# An antibody Fv against the BH3262 protein

Target, BH3262 from Halalkalibacterium halodurans: MLNNTHKLGLLKDLLQGQDADQYMTLDQARQIDELTLAMMNDPNLSADVQATLESIQSKLEHNTSPFLASDVEQWLSELDHQ

Starting Fv: VH: EVQLVESGGGLVQPKGSLKLSCAASGFTFSLYEMNWVRQAPGKGLEWVARIVTFRGEVATYYADSVKDRFTISRDDSQSMLYLQMNNLKTEDTAMYYCVRPLGYWGDDDDDDYGEYWGQGTLVTVSA VL: DIQMTQSTSSLSASLGDRVTISCRASQDILKLVNWYQQKPDGTVKVLIYYTDVLDSGVPSRFSGSGSGTDYSLTISNLEQEDIATYFCQQYYKPNLTFGGGTKLEIK

Here is the predicted structure of the unmutated complex.
């Protein structure tokens, strides 16, 4: 079972992989969506992590539109302070 | 209880065609990615195809060995997964498994958790 | 496609031993690797996902580790029921690939 620490690590890895590829597959979009939603339902996460997850969700696409590298850099920095 | 039951295997000649079916039950089929995985006699596991659904869009992915010859499809209203196999080759001889992969990363509902494999259906391609 | 190489195709060990099965990817796969067990009767199940997370009900004598291109599965205190073939599988790219498998036998 993935706990929140594992989920956070996986999310960071997926974001780094997507950023390196500069392409968003439907599978990548689905995994990021499912993972962020699963974490957002946990009342024990900090407000800062919740805000980062909401930002990721708001910019998530389901086609070939990748995240901006600046957004990924910001999110990874925010998640690392946790 | 989650069940996956494959059918449609059999003996077929090279360059022939065959359509495999997988009847799914015990879960909300439309919410899950589905895979085909095969194993040739005495060999290892080989992923064949996957069908991913997200926000009303569908993406399919294929192993290089079957690309342009095999087509994965699904009928969510009947909870059926399919594999259309065309231009079959002797190296396509294998047991074919229907798989619901472990893809939901939460600790949610019990019957929504887990990876499930069917019992397989045998395809033999022989001249 | 990403190649997954298990350099040891067959491994023989005694009950109670610690064994390690290796898997190498042809590129960095960011720990997006699962380990599968196939019993002699053909039954397949996932043991470990995301490099080192045990699936529900998997005994704690199983463990995983690795990063980058190099990953391993370790079985401590080997038991008779551990006779099986073990496969690594990457899911970093949408085209999934398995390693060739490592068959474990008890001598």
């Amino acid at each position: 079972m993935l706990n929140n620490t594992h989920k956070l690590g996986l999310l960071k890895d997926l974001l780094q992989g997507q950023d390196a590829d500069q392409y968003m597959t439907l599978d990548q979009a689905r995994q990021i969506d499912e993972l962020t939603l699963a974490m957002m339902n946990d009342p024990n996460l900090s407000a800062d992590v919740q805000a980062t997850l909401e930002s990721i969700q708001s910019k998530l696409e389901h086609n070939t539109s990748p995240f901006l590298a600046s957004d990924v850099e910001q999110w990874l920095s925010e998640l690392d302070h946790q | 209880e989650v069940q996956l039951v494959e059918s449609g295997g059999g003996l077929v000649q090279p360059k022939g065609s065959l359509k495999l079916s997988c009847a799914a039950s015990g879960f909300t089929f439309s919410l899950y990615e589905m895979n085909w995985v095969r194993q040739a006699p005495g060999k290892g596991l080989e992923w064949v195809a996957r069908i991913v659904t997200f926000r009303g869009e569908v993406a399919t992915y294929y192993a290089d060995s079957v690309k342009d010859r095999f087509t994965i499809s699904r009928d969510d209203s009947q909870s059926m997964l399919y594999l259309q196999m065309n231009n079959l080759k002797t190296e396509d001889t294998a047991m074919y498994y229907c798989v619901r992969p472990l893809g939901y990363w939460g600790d949610d509902d019990d019957d929504d958790y887990g990876e499930y494999w069917g019992q397989g259906t045998l395809v033999t391609v022989s001249a | 496609d990403i190649q997954m190489t298990q350099s040891t195709s067959s491994l023989s060990a005694s009950l109670g031993d610690r064994v390690t099965i290796s898997c190498r990817a042809s590129q960095d796969i960011l720990k997006l690797v699962n380990w599968y067990q196939q019993k002699p009767d053909g039954t397949v199940k996932v043991l470990i996902y995301y490099t080192d997370v045990l699936d529900s009900g998997v005994p704690s004598r199983f463990s995983g580790s690795g990063s980058g291109t190099d990953y391993s599965l370790t079985i401590s205190n080997l038991e008779q029921e551990d006779i099986a073939t073990y496969f690594c599988q990457q899911y970093y790219k949408p085209n999934l690939t398995f390693g060739g498998g490592t068959k474990l036998e008890i001598k």

The site was largely helical, running from the target's N-terminal M1 and L2, past L10 and D21, to a charged stretch bearing D27, R30 and D33. Antibody residues carry the prefix H: (heavy) or L: (light) and are numbered sequentially along each chain; target residues have no prefix. All structures and outcomes here came from computation, and none was measured. Each trial was built on the best design so far, called the reference, and compared with it.

## The N-terminus and the helix at G17

The first trial changed L to I at position L:54, in CDR-L2, where the leucine only grazed M1. Predicted binding stayed put, and the mutation was not kept. Isoleucine grazed M1 too, so the swap seemed to offer the target little new, although H:V52 lost contact with R30.

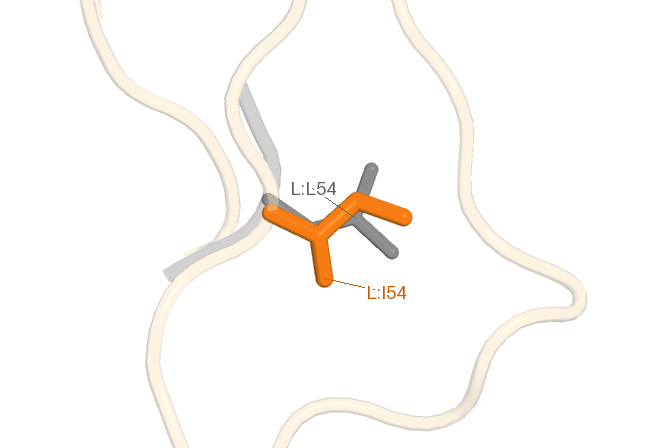
L to I at L:54, with no target residue near enough to draw; close-ups show old side chains in gray, new ones in orange and target residues in blue. Only one of the repeated predictions is pictured each time, with dashes for its possible hydrogen bonds; the text goes by what most predictions agree on, which may be fewer bonds.

In CDR-L1, L to F at position L:30 replaced a leucine that brushed D13 and G17. Following this mutation, the modelled complex was more stable, and the variant became the reference. Phenylalanine lay against Q16 and G17, while L:Y92 gained hydrogen bonds to D21 and the G17 backbone. Glycine leaves a helix surface exposed, and a flat ring probably covered it better than leucine had.

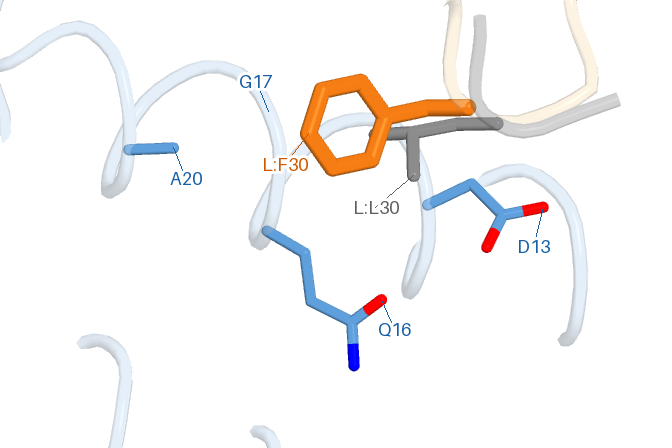
L to F at L:30, beside D13, Q16, G17 and A20.

Next came Y to F at position H:113, in CDR-H3, where tyrosine rested on M1. The variant was predicted to bind about as strongly as the reference and was set aside. The ring now met L2, and L:Y49 lost its own contact there. The tyrosine hydroxyl apparently contributed little.

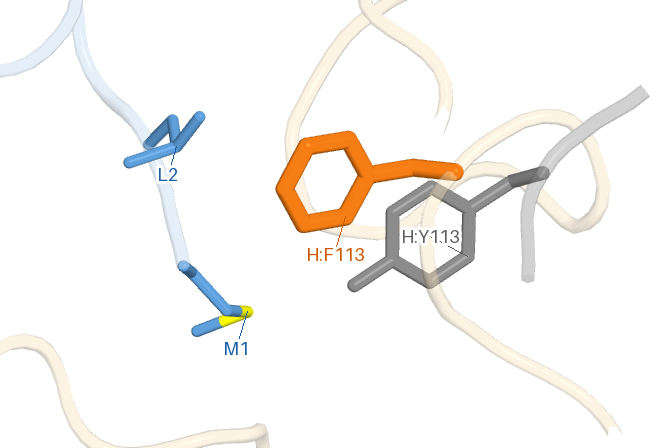
Y to F at H:113, near M1 and L2.

## The heavy chain at D33 and L2

One trial combined F to W at position H:54, in CDR-H2, with W to M at position H:105, in CDR-H3. The phenylalanine had covered L26, A29, R30, D33, L60 and T64, and the tryptophan had leaned on E34. With both mutations present, the computed hold on the target tightened, and both were carried forward. H:W54 kept the same neighbours and added a hydrogen bond to D33, whereas H:M105 only skimmed E34. An indole NH suits a carboxylate at the edge of a nonpolar patch, but neither mutation was tried alone, so the credit could not be assigned.

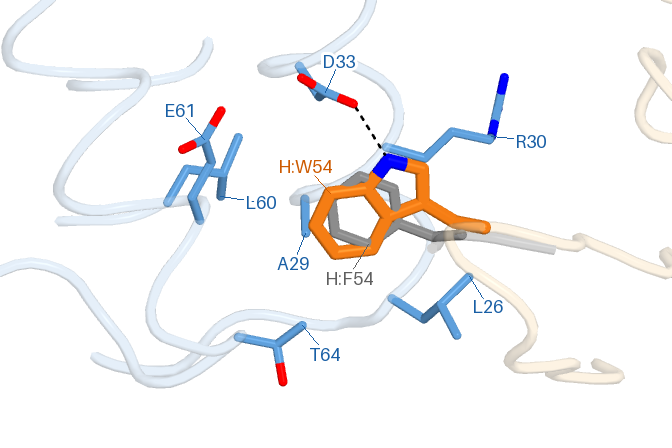
F to W at H:54, among L26, A29, R30, D33, L60 and T64.

By now H:Y113 had no lasting contact with the target. Once Y to Q at position H:113 was made, the binder was expected to grip more tightly, and this became the reference. Glutamine lay against M1 and hydrogen-bonded to the L2 backbone, and L:S56 also reached M1. A flexible amide probably suited this exposed backbone better than either aromatic ring.

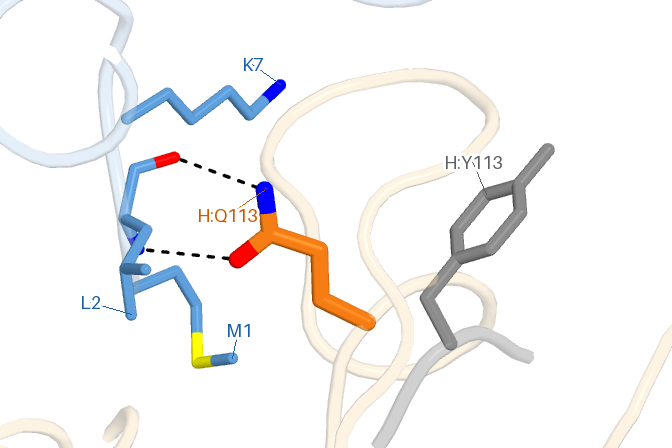
Y to Q at H:113, with M1, L2 and K7.

## The surface around L10

The mutation Y to L at position L:50, in CDR-L2, replaced a ring that lay over G9, L10 and D13 and hydrogen-bonded to the G9 and L10 backbone and to D13. Predicted binding went down sharply, and the reference stood. Leucine touched only L10, and L:V53, L:L54 and L:S56 all lost their contacts with M1. The position seemed to need both a broad ring and a hydroxyl, though the trial did not separate the two.

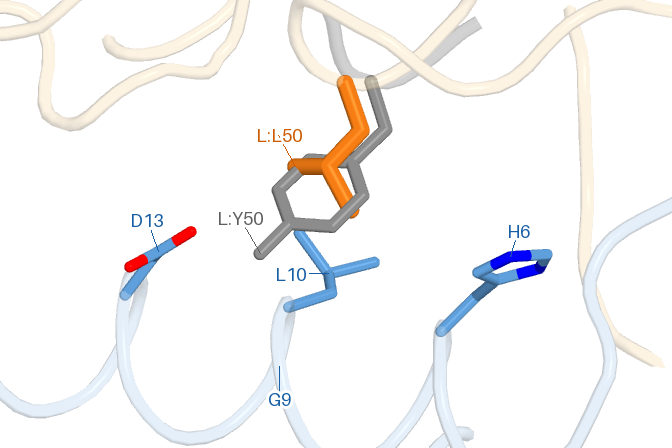
Y to L at L:50, facing H6, G9, L10 and D13.

Another trial paired M to G at position H:105 with F to G at position L:30, removing side chains that rested on E34 and on Q16 and G17, respectively. The resulting complex was computed to be far less stable, and neither change was kept. The glycines merely grazed A38 and D13. L:Y49 gained hydrogen bonds to the N-terminal backbone, but H:Q113 lost its own, and H:L102 and L:V53 lost contacts. Lost packing and looser loops were plausible causes, with each mutation's share unknown.

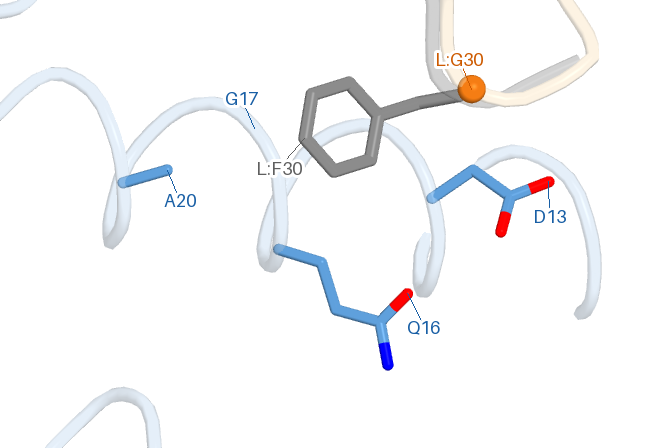
F to G at L:30, opposite D13, Q16, G17 and A20.

In CDR-L1, L to F at position L:32 enlarged a residue nestled against L10 and L14. This variant was predicted to bind much more weakly than the reference and was dropped. The ring kept both contacts and also reached D13, while L:Y49 slipped off L2. The contacts did not readily explain so large a loss; perhaps the ring crowded a space that leucine already filled.

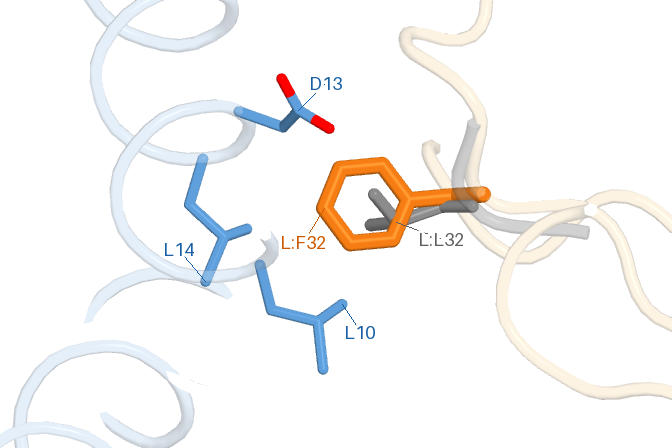
L to F at L:32, against L10, D13 and L14.

The next mutation was Y to W at position H:104, in CDR-H3. The tyrosine touched L2, L10, Q31, E34 and L35 and hydrogen-bonded to Q31. With tryptophan present, the modelled hold loosened greatly, so tyrosine stayed. The indole retained only L2 and L10. H:Y61 and L:Y49 gained hydrogen bonds to the target's backbone, but H:L102, H:Q113 and L:L54 lost interactions at the N-terminus. The larger ring probably could not sit where tyrosine had bridged the helices.

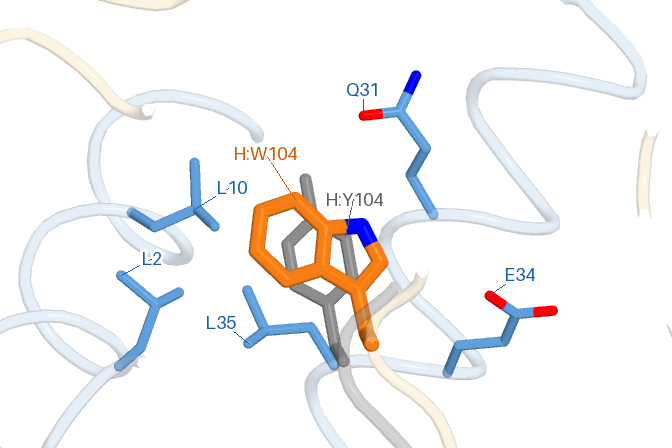
Y to W at H:104, with L2, L10, Q31, E34 and L35.

## The flanks at M1 and D21

L to I at position L:54 was then tried again, in a design whose leucine now shared a backbone-to-backbone hydrogen bond with M1. This time the binder was expected to grip more loosely than the reference, which was retained. The hydrogen bond survived, so the contacts left the result unexplained. Branching close to the backbone may have mattered more once this segment engaged M1.

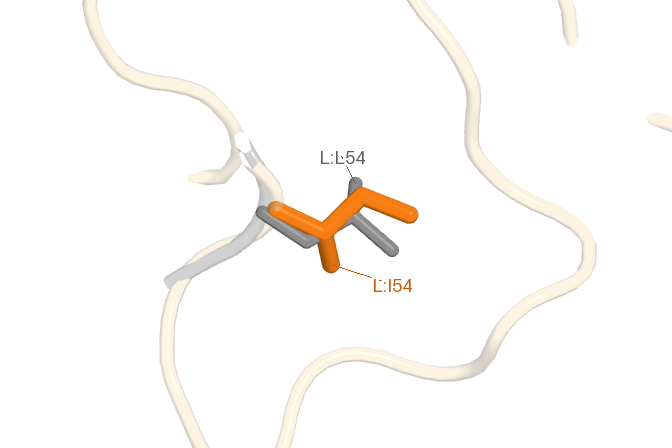
L to I at L:54, with no target residue close enough to appear.

In CDR-L3, Y to D at position L:92 removed a ring that lay on G17 and hydrogen-bonded to its backbone and to D21. Predicted binding fell steeply, and the mutation was discarded. Aspartate made no persistent contact, and L:L32 lost L10. It was probably too short to replace tyrosine, and its negative charge was a poor match for D21.

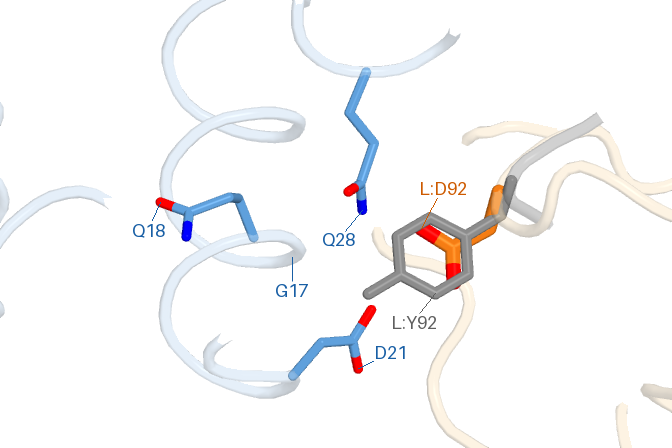
Y to D at L:92, near G17, Q18, D21 and Q28.

The framework mutation Y to W at position L:49 altered a residue lying against M1 and L2. The modelled complex was less stable afterwards, and the reference was unchanged. Tryptophan kept both contacts, but H:L102 lost L2, suggesting that the extra bulk disturbed neighbouring packing.

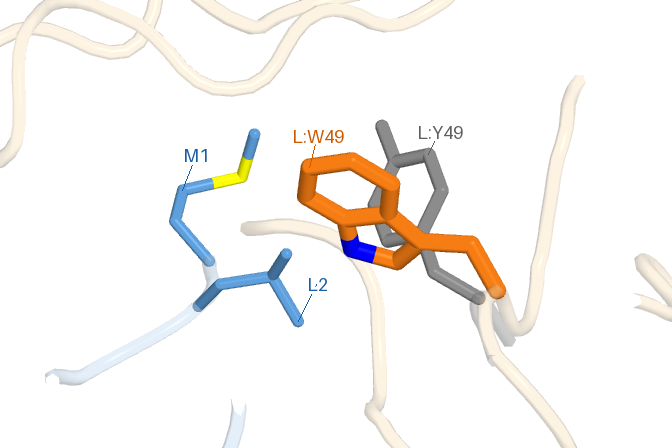
Y to W at L:49, beside M1 and L2.

In CDR-H3, D to S at position H:108 replaced an aspartate in glancing contact with M1, L2 and N3. The variant was predicted to bind about as well as the reference and was not adopted. Serine stayed clear of the target, H:Q113 lost its interactions with M1 and L2, and L:S56 left M1. The aspartate seemed dispensable, though the contacts did not explain why those other losses cost so little.

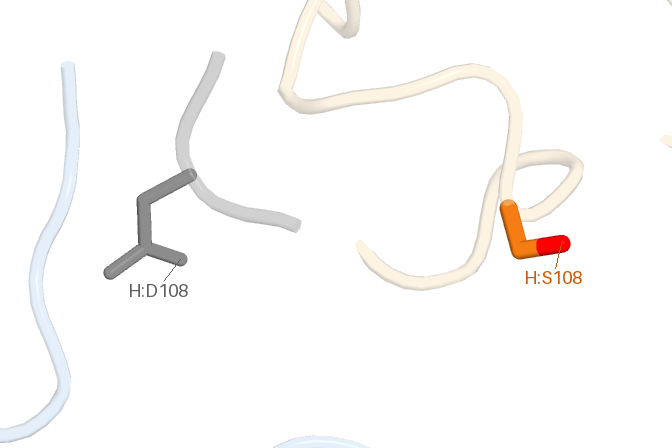
D to S at H:108, with the old binder laid onto the new pose and no target residue near enough to draw.

L to A at position H:102 was tried together with K to M at position L:93. The leucine had rested on L2, and the lysine had formed a salt bridge with D21. With this pair, the computed hold loosened, and neither was kept. Alanine lost touch with the target, and methionine only brushed Q28. L:F30 gained D13, while L:V53 and L:S56 left M1. The missing nonpolar contact, the missing charge pair or both could have been responsible.

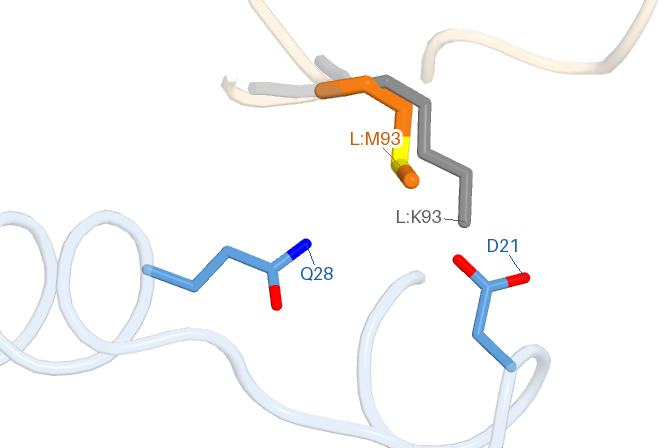
K to M at L:93, near D21 and Q28.

In CDR-L2, D to L at position L:55 replaced an aspartate that scarcely met M1. Once it was made, the predicted grip was far looser, and the reference stood. Leucine found no stable partner on the target. H:L102 and H:Y104 lost L2, H:M105 moved from E34 to L2 and L35, and H:Y61 gained a hydrogen bond to the D27 backbone. The aspartate may have acted indirectly, supporting the arrangement of CDR-H3.

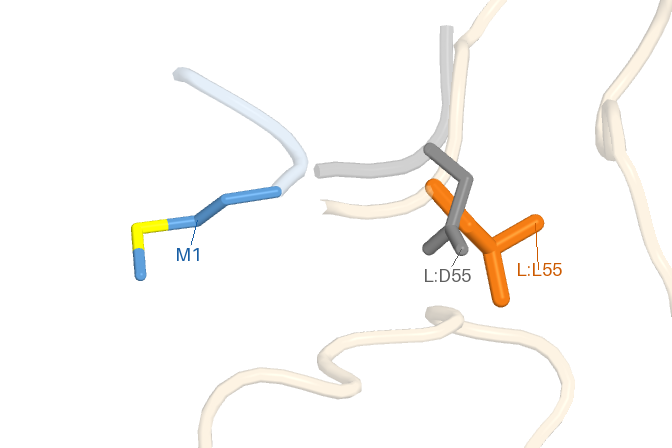
D to L at L:55, next to M1.

## The whole interface

The best design carried L:F30, H:W54, H:M105 and H:Q113. It was predicted to bind far better than the start, with a confidently modelled interface.

Final Fv: VH: EVQLVESGGGLVQPKGSLKLSCAASGFTFSLYEMNWVRQAPGKGLEWVARIVTWRGEVATYYADSVKDRFTISRDDSQSMLYLQMNNLKTEDTAMYYCVRPLGYMGDDDDDDQGEYWGQGTLVTVSA VL: DIQMTQSTSSLSASLGDRVTISCRASQDIFKLVNWYQQKPDGTVKVLIYYTDVLDSGVPSRFSGSGSGTDYSLTISNLEQEDIATYFCQQYYKPNLTFGGGTKLEIK

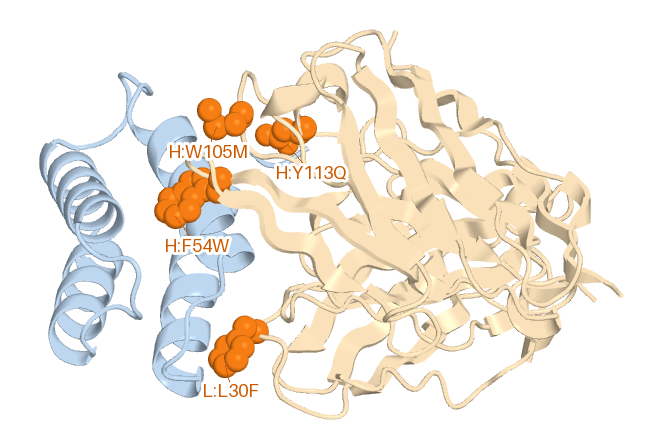
The final complex, with the target pale blue, the binder pale orange and the side chains that differ from the start as orange spheres.

The predictions favored tyrosines that both pack and hydrogen-bond: L:Y50 at G9, L10 and D13, L:Y92 at G17 and D21, and H:Y104 between L10 and Q31. They also favored a flat ring at L:30 over G17, leucine at L:32 against L10 and L14, and an amide at H:113 near the N-terminal backbone. H:W54 and H:M105 were supported only as a pair, as were H:L102 and L:K93. Salt bridges from H:E33 to R30, H:R50 to D27 and H:R55 to D33 were present at both start and finish but went untested.

The predictions disfavored larger rings at L:32, L:49 and H:104, an acid facing D21, glycines at L:30 and H:105 together, and replacing L:D55 with leucine or, in the final setting, L:L54 with isoleucine. Overall, they favored side chains that fitted the available space and brought a polar partner to the target's carboxylates and exposed backbone.